The target was thioredoxin reductase from the Patescibacteria group, possibly a single domain of the enzyme.

Target sequence: MFDTIIIGAGPAGMTAGIYAARREMKTLIIGKEVGGQVVWASEIENYPGVKKIQSFELIQNFKEHVESFGVEIKTDEVKEIVKKDDFFEIITNNTKYETKTVIVAIGLSPRRLAIKGEEEFAGKGVTYCANCDGPFYRDKEVAVVGGGNSALDAAEMLSKIAKKVYLIHRRDEFKAFEALVSEVKARENIELVLNANISEIKGNTKVEKIEVTNNDGTKKEINVDGVFIEIGRIARTDLVKELAERNERDEILVDEKCRTKTKGLFAAGDVTQIPFKQISSANGQATIAALAAYQYLQLKAGNSADIILDRSIKKNA

Starting minibinder: LSDEDRLALRYLQRFALQYQMPREEANRMIDAFLSDPEMRRKVYETAARIRESGSTDLSPLRALIAQ

All structures and outcomes described here were predicted by computation, and none was measured.

## Variant 1: E4→M and Q13→A

Mutating E4→M and Q13→A in the binder's first helix gave a variant that scored below the starting design. E4 had formed a salt bridge with target R138, and Q13 had rested against target F56. Methionine lacks the charge and alanine the reach, but the variant could not be placed reliably, so its contacts were unknown.

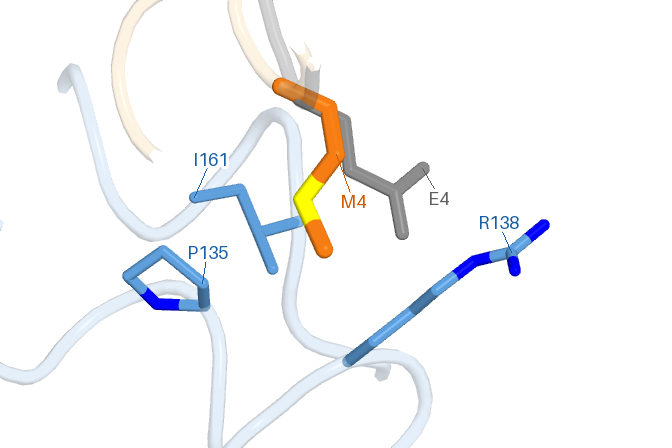
E4→M beside target P135, R138 and I161, with the old side chain gray, the new one orange and target residues blue. The close-ups each come from a single predicted structure, whose polar contacts are dashed; the description keeps to bonds found in a majority of the models.

## Variant 2: L17→R

The single helix 1 mutation L17→R ranked far lower than the starting design. Leucine had nestled among target V34, F56 and I59. No dependable pose emerged with arginine, probably because this hydrophobic patch accommodates a long, charged side chain poorly.

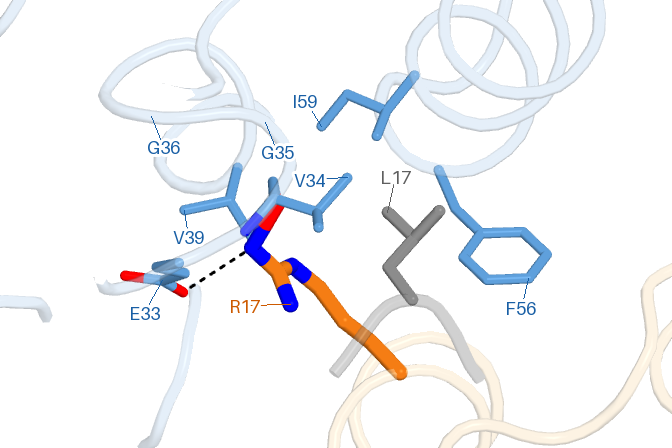
L17→R near target V34, F56 and I59.

## Variant 3: N27→Y and R62→E

With N27→Y in helix 2 and R62→E in helix 4, the binder outperformed the start in silico and became the running best. Neither original residue had touched the target consistently. Y27 now lay against target F56, while E62 remained uninvolved. Elsewhere, binder D3 gained a salt bridge to target R138 and contact with P135 and I161, and binder Q20 lost its hydrogen bond to target T75. The added aromatic packing was a plausible benefit, though it was not tested alone.

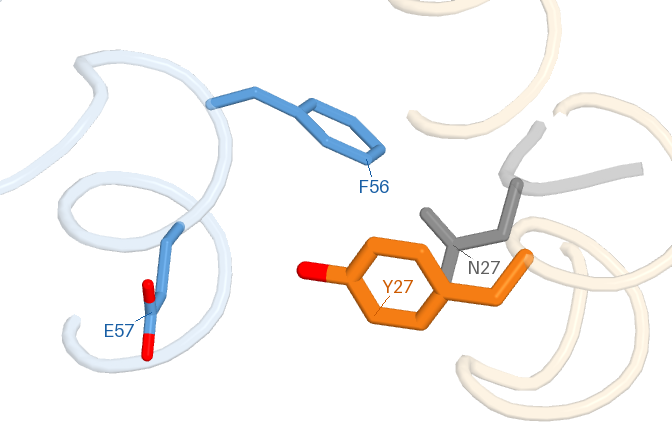
N27→Y beside target F56 and E57.

## Variant 4: D3→N and L7→F

Combining D3→N and L7→F in helix 1 was expected to hurt binding. N3 stayed against target P135 and I161 but, being neutral, lost the salt bridge to R138. F7 kept leucine's contact with target P135 and F136, exchanging D133 for C132. Binder R14 also left target V39, and binder Y44 left target F136. Either the missing charge or the bulkier ring could have been responsible.

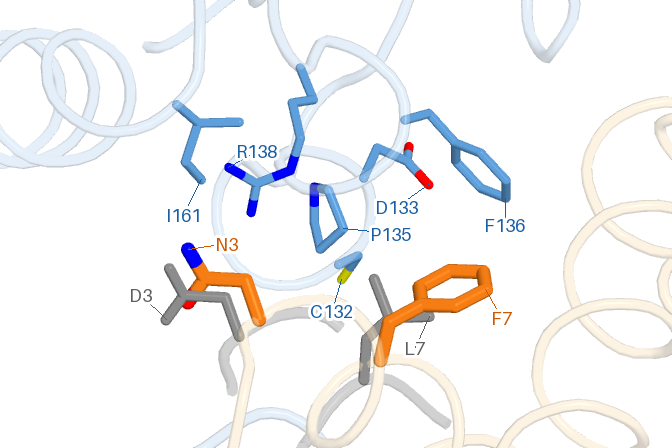
L7→F and D3→N near target C132, P135, F136 and R138.

## Variant 5: R10→W and R51→N

A variant carrying R10→W in helix 1 and R51→N in helix 3 underperformed the running best in silico. R10 had lain along target W40 and hydrogen-bonded to the A41 backbone. Tryptophan kept W40, reached C132 and bonded to the V39 backbone instead. N51 still touched target F136 but gave up arginine's salt bridge to D133. Each mutation removed a positive charge, and their effects could not be separated.

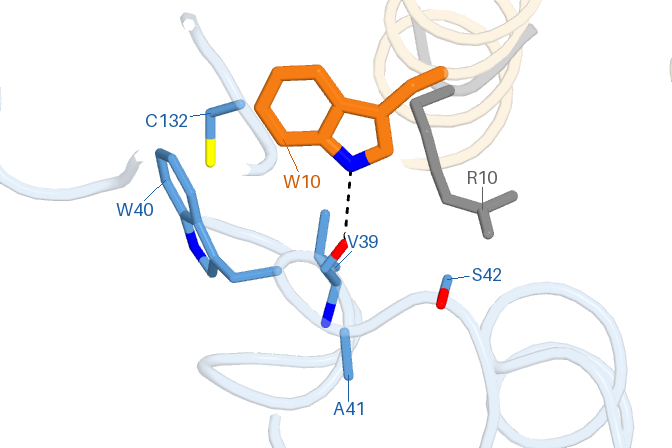
R10→W near target V39, W40, A41 and C132.

## Variant 6: R10→Q and A26→V

R10→Q, paired with A26→V in helix 2, scored far below the running best. Q10 retained contact with target W40 but lost the bond to the A41 backbone. V26 pressed on target F56, which alanine had only grazed, while binder Y27 and I30 both lost that ring. Valine may have displaced more useful neighbours, compounding the loss at position 10.

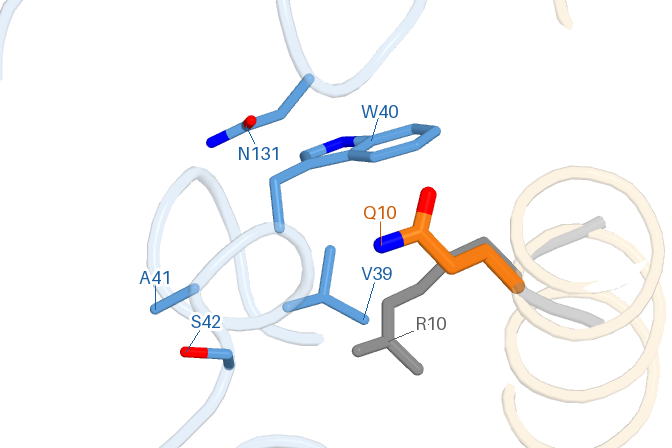
R10→Q near target V39, W40 and A41.

## Variant 7: D3→K and L17→A

The helix 1 mutations D3→K and L17→A together ranked far lower than the running best, and the binder's position became uncertain. Lysine put a positive charge where aspartate had paired with target R138, and alanine was presumably too small to cover target V34, F56 and I59. With variant 2, this suggested that position 17 needs hydrophobic bulk.

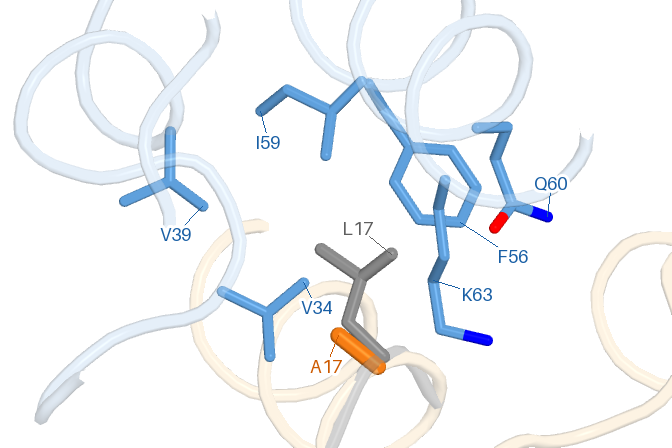
L17→A, laid onto the earlier design's pose, near target V34, F56 and I59.

## Variant 8: Q20→H

On its own, Q20→H in the loop after helix 1 was expected to help binding, and it was carried forward. Glutamine had only brushed target K63 and I73, whereas histidine packed against K63 and hydrogen-bonded to it. A rigid ring able to accept a hydrogen bond seemed to suit the lysine's aliphatic stem and charged tip.

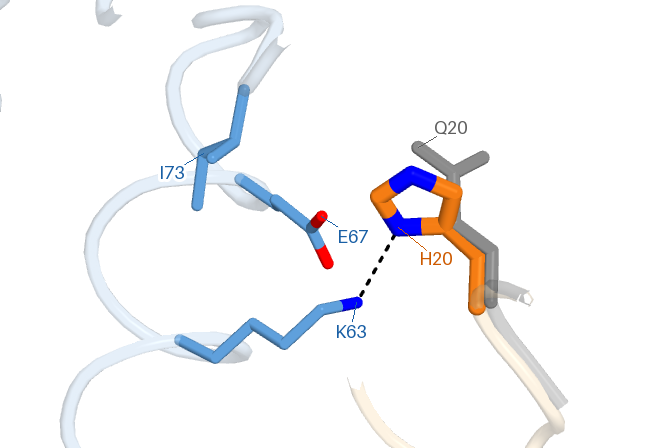
Q20→H near target K63, E67 and I73.

## Variant 9: R10→K and Y44→F

Introducing R10→K with Y44→F in helix 3 produced a variant that scored above the running best and replaced it. Arginine's backbone bond, by then to target W40, gave way to lysine's bonds with the V39 and A41 backbone and with S55, while packing on W40 persisted. The compact ammonium group apparently fitted this polar niche. F44 lost tyrosine's bond to the target P135 backbone but packed against both P135 and F136. Binder L7 also reached target C132, and binder A47 reached F136. The gain could not be assigned to one mutation.

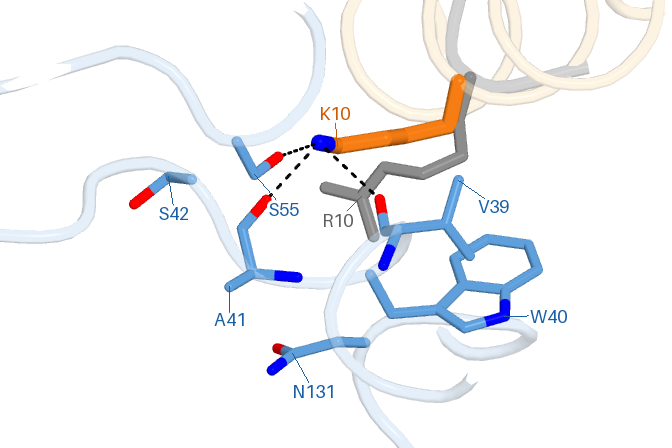
R10→K near target V39, W40, A41 and S55.

## Variant 10: Q18→R and E52→F

With Q18→R in helix 1 and E52→F in helix 3, the design was expected to be a stronger binder, and it became the running best. R18 kept glutamine's contact with target T75 and added a salt bridge to E33. E52 had scarcely reached target G123 and K124, whereas F52 settled against F136 and Y137. Charge pairing and aromatic packing may both have contributed.

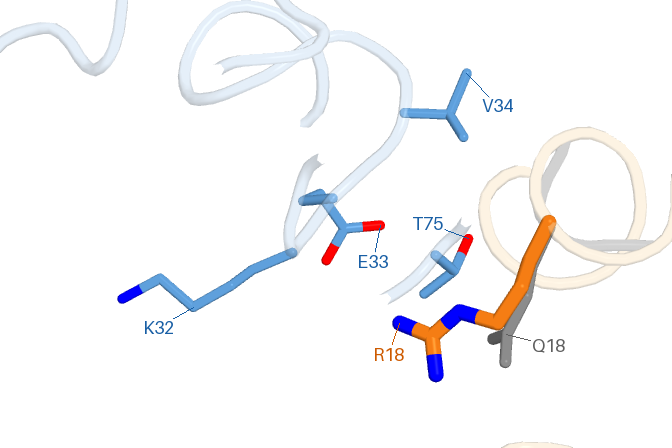
Q18→R near target E33 and T75.

## Variant 11: E4→V and Q13→L

The pair E4→V and Q13→L ranked far lower than the running best. Valine lost the salt bridge to target R138 and only skimmed that residue and P135. L13 touched target F56 as glutamine had, but binder I30 lost F56 and binder Y27 lost a hydrogen bond to target Q60. The same two positions had changed in variant 1, so their separate roles remained unresolved.

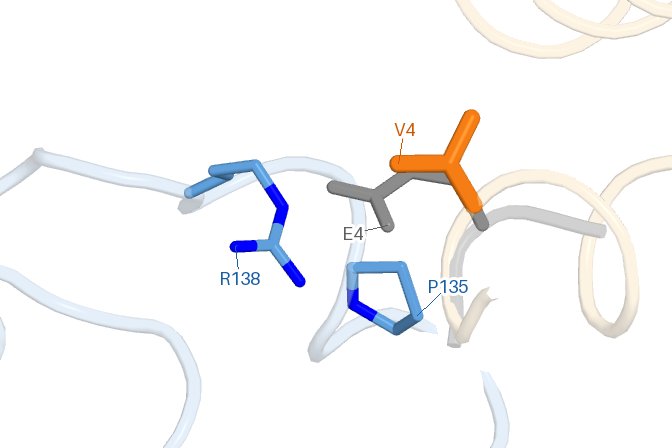
E4→V beside target P135 and R138.

## Variant 12: E4→K and R14→A

When E4→K was combined with R14→A in helix 1, the variant scored far below the running best. K4 touched target I161 but brought a like charge close to R138. A14 kept contact with target W40 but lost arginine's salt bridge to E33, and binder R18 lost its bridge to E33 too. Binder H20 shifted from target E67 toward I73 and T75. Disrupted charge pairing at both sites was the likeliest explanation.

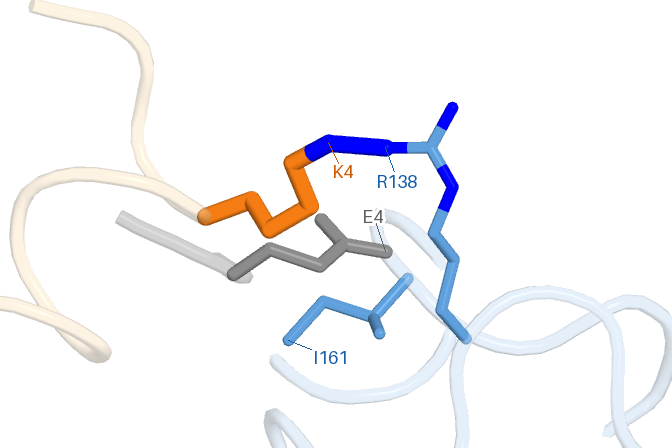
E4→K near target R138 and I161, with the old binder laid onto the new pose.

## Variant 13: D3→Q and K10→F

D3→Q together with K10→F was expected to make a weaker binder than the running best. Q3 preserved contact with target P135 and I161 but not the salt bridge to R138. F10 lay against target W40, yet its side chain could not replace lysine's hydrogen bonds to V39, A41 and S55. At both positions, packing alone appeared insufficient.

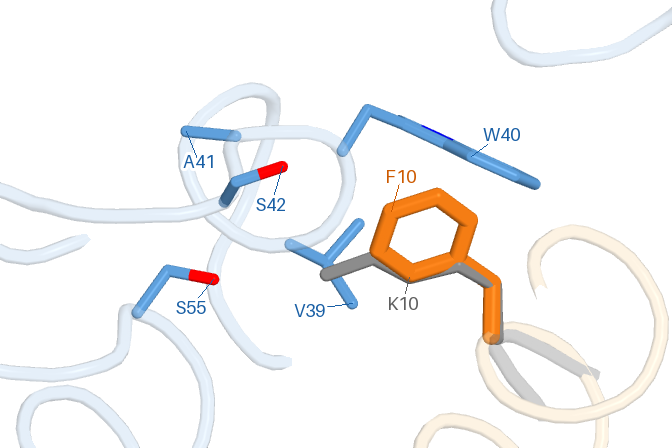
K10→F near target V39, W40, A41 and S55.

## Variant 14: I30→V and R51→N

Shortening two side chains, through I30→V in helix 2 and R51→N, gave a variant that underperformed the running best in silico. Valine no longer made steady contact with target F56, and N51 again kept target F136 while losing D133. Two lower-ranking variants thus shared the loss of this salt bridge, although neither isolated it.

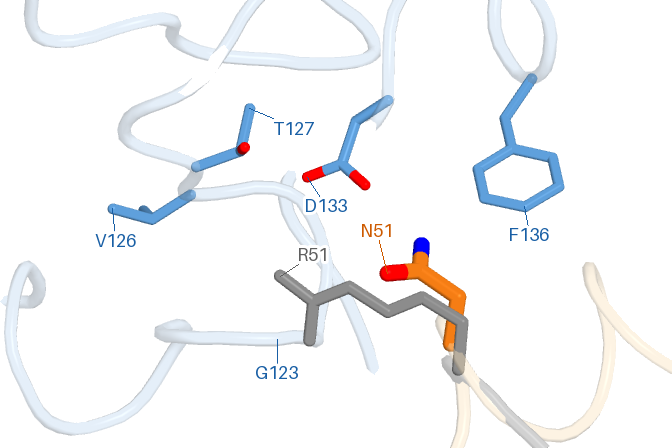
R51→N near target D133 and F136.

## What the predictions favored

Variant 10 was the best design overall and ranked far higher than the start, with a confidently modelled interface. It carried R10→K, Q18→R, Q20→H, N27→Y, Y44→F, E52→F and R62→E.

Final minibinder: LSDEDRLALKYLQRFALRYHMPREEAYRMIDAFLSDPEMRRKVFETAARIRFSGSTDLSPLEALIAQ

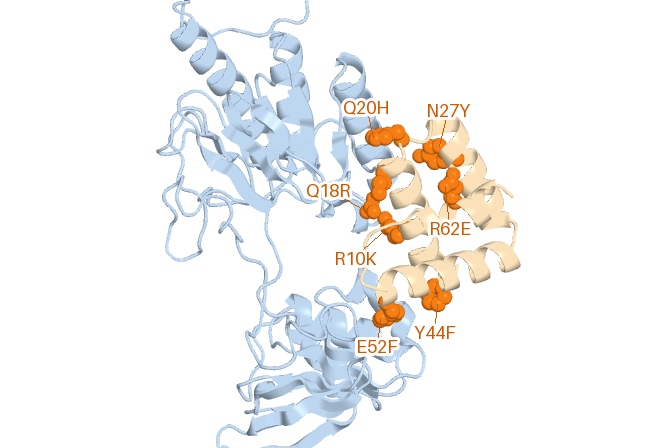
The final complex, with the target pale blue, the binder pale orange and side chains that differ from the start as orange spheres.

The predictions favored covering two hydrophobic patches. Around target F56, binder L17 supplied aliphatic bulk, supported by Q13, A16, Y27 and I30. Around target P135 and F136, binder L7, Y11, F44 and F52 supplied aliphatic and aromatic surface, with small alanines at 47 and 48.

Around these patches, the favored designs matched the target's charges: acidic binder residues at 3 and 4 for target R138, arginines at 14 and 18 for E33, at 23 for E64 and at 51 for D133. Lysine at binder position 10 served the target V39–A41 backbone and S55, and histidine at 20 engaged target K63 and E67.

The clearest change to avoid was arginine at binder position 17. On the weaker evidence of paired mutations, the predictions also disfavored neutral or positive residues at 3 and 4, uncharged residues at 10, 14 and 51, smaller side chains at 17 and 30, and added bulk at 7 and 26.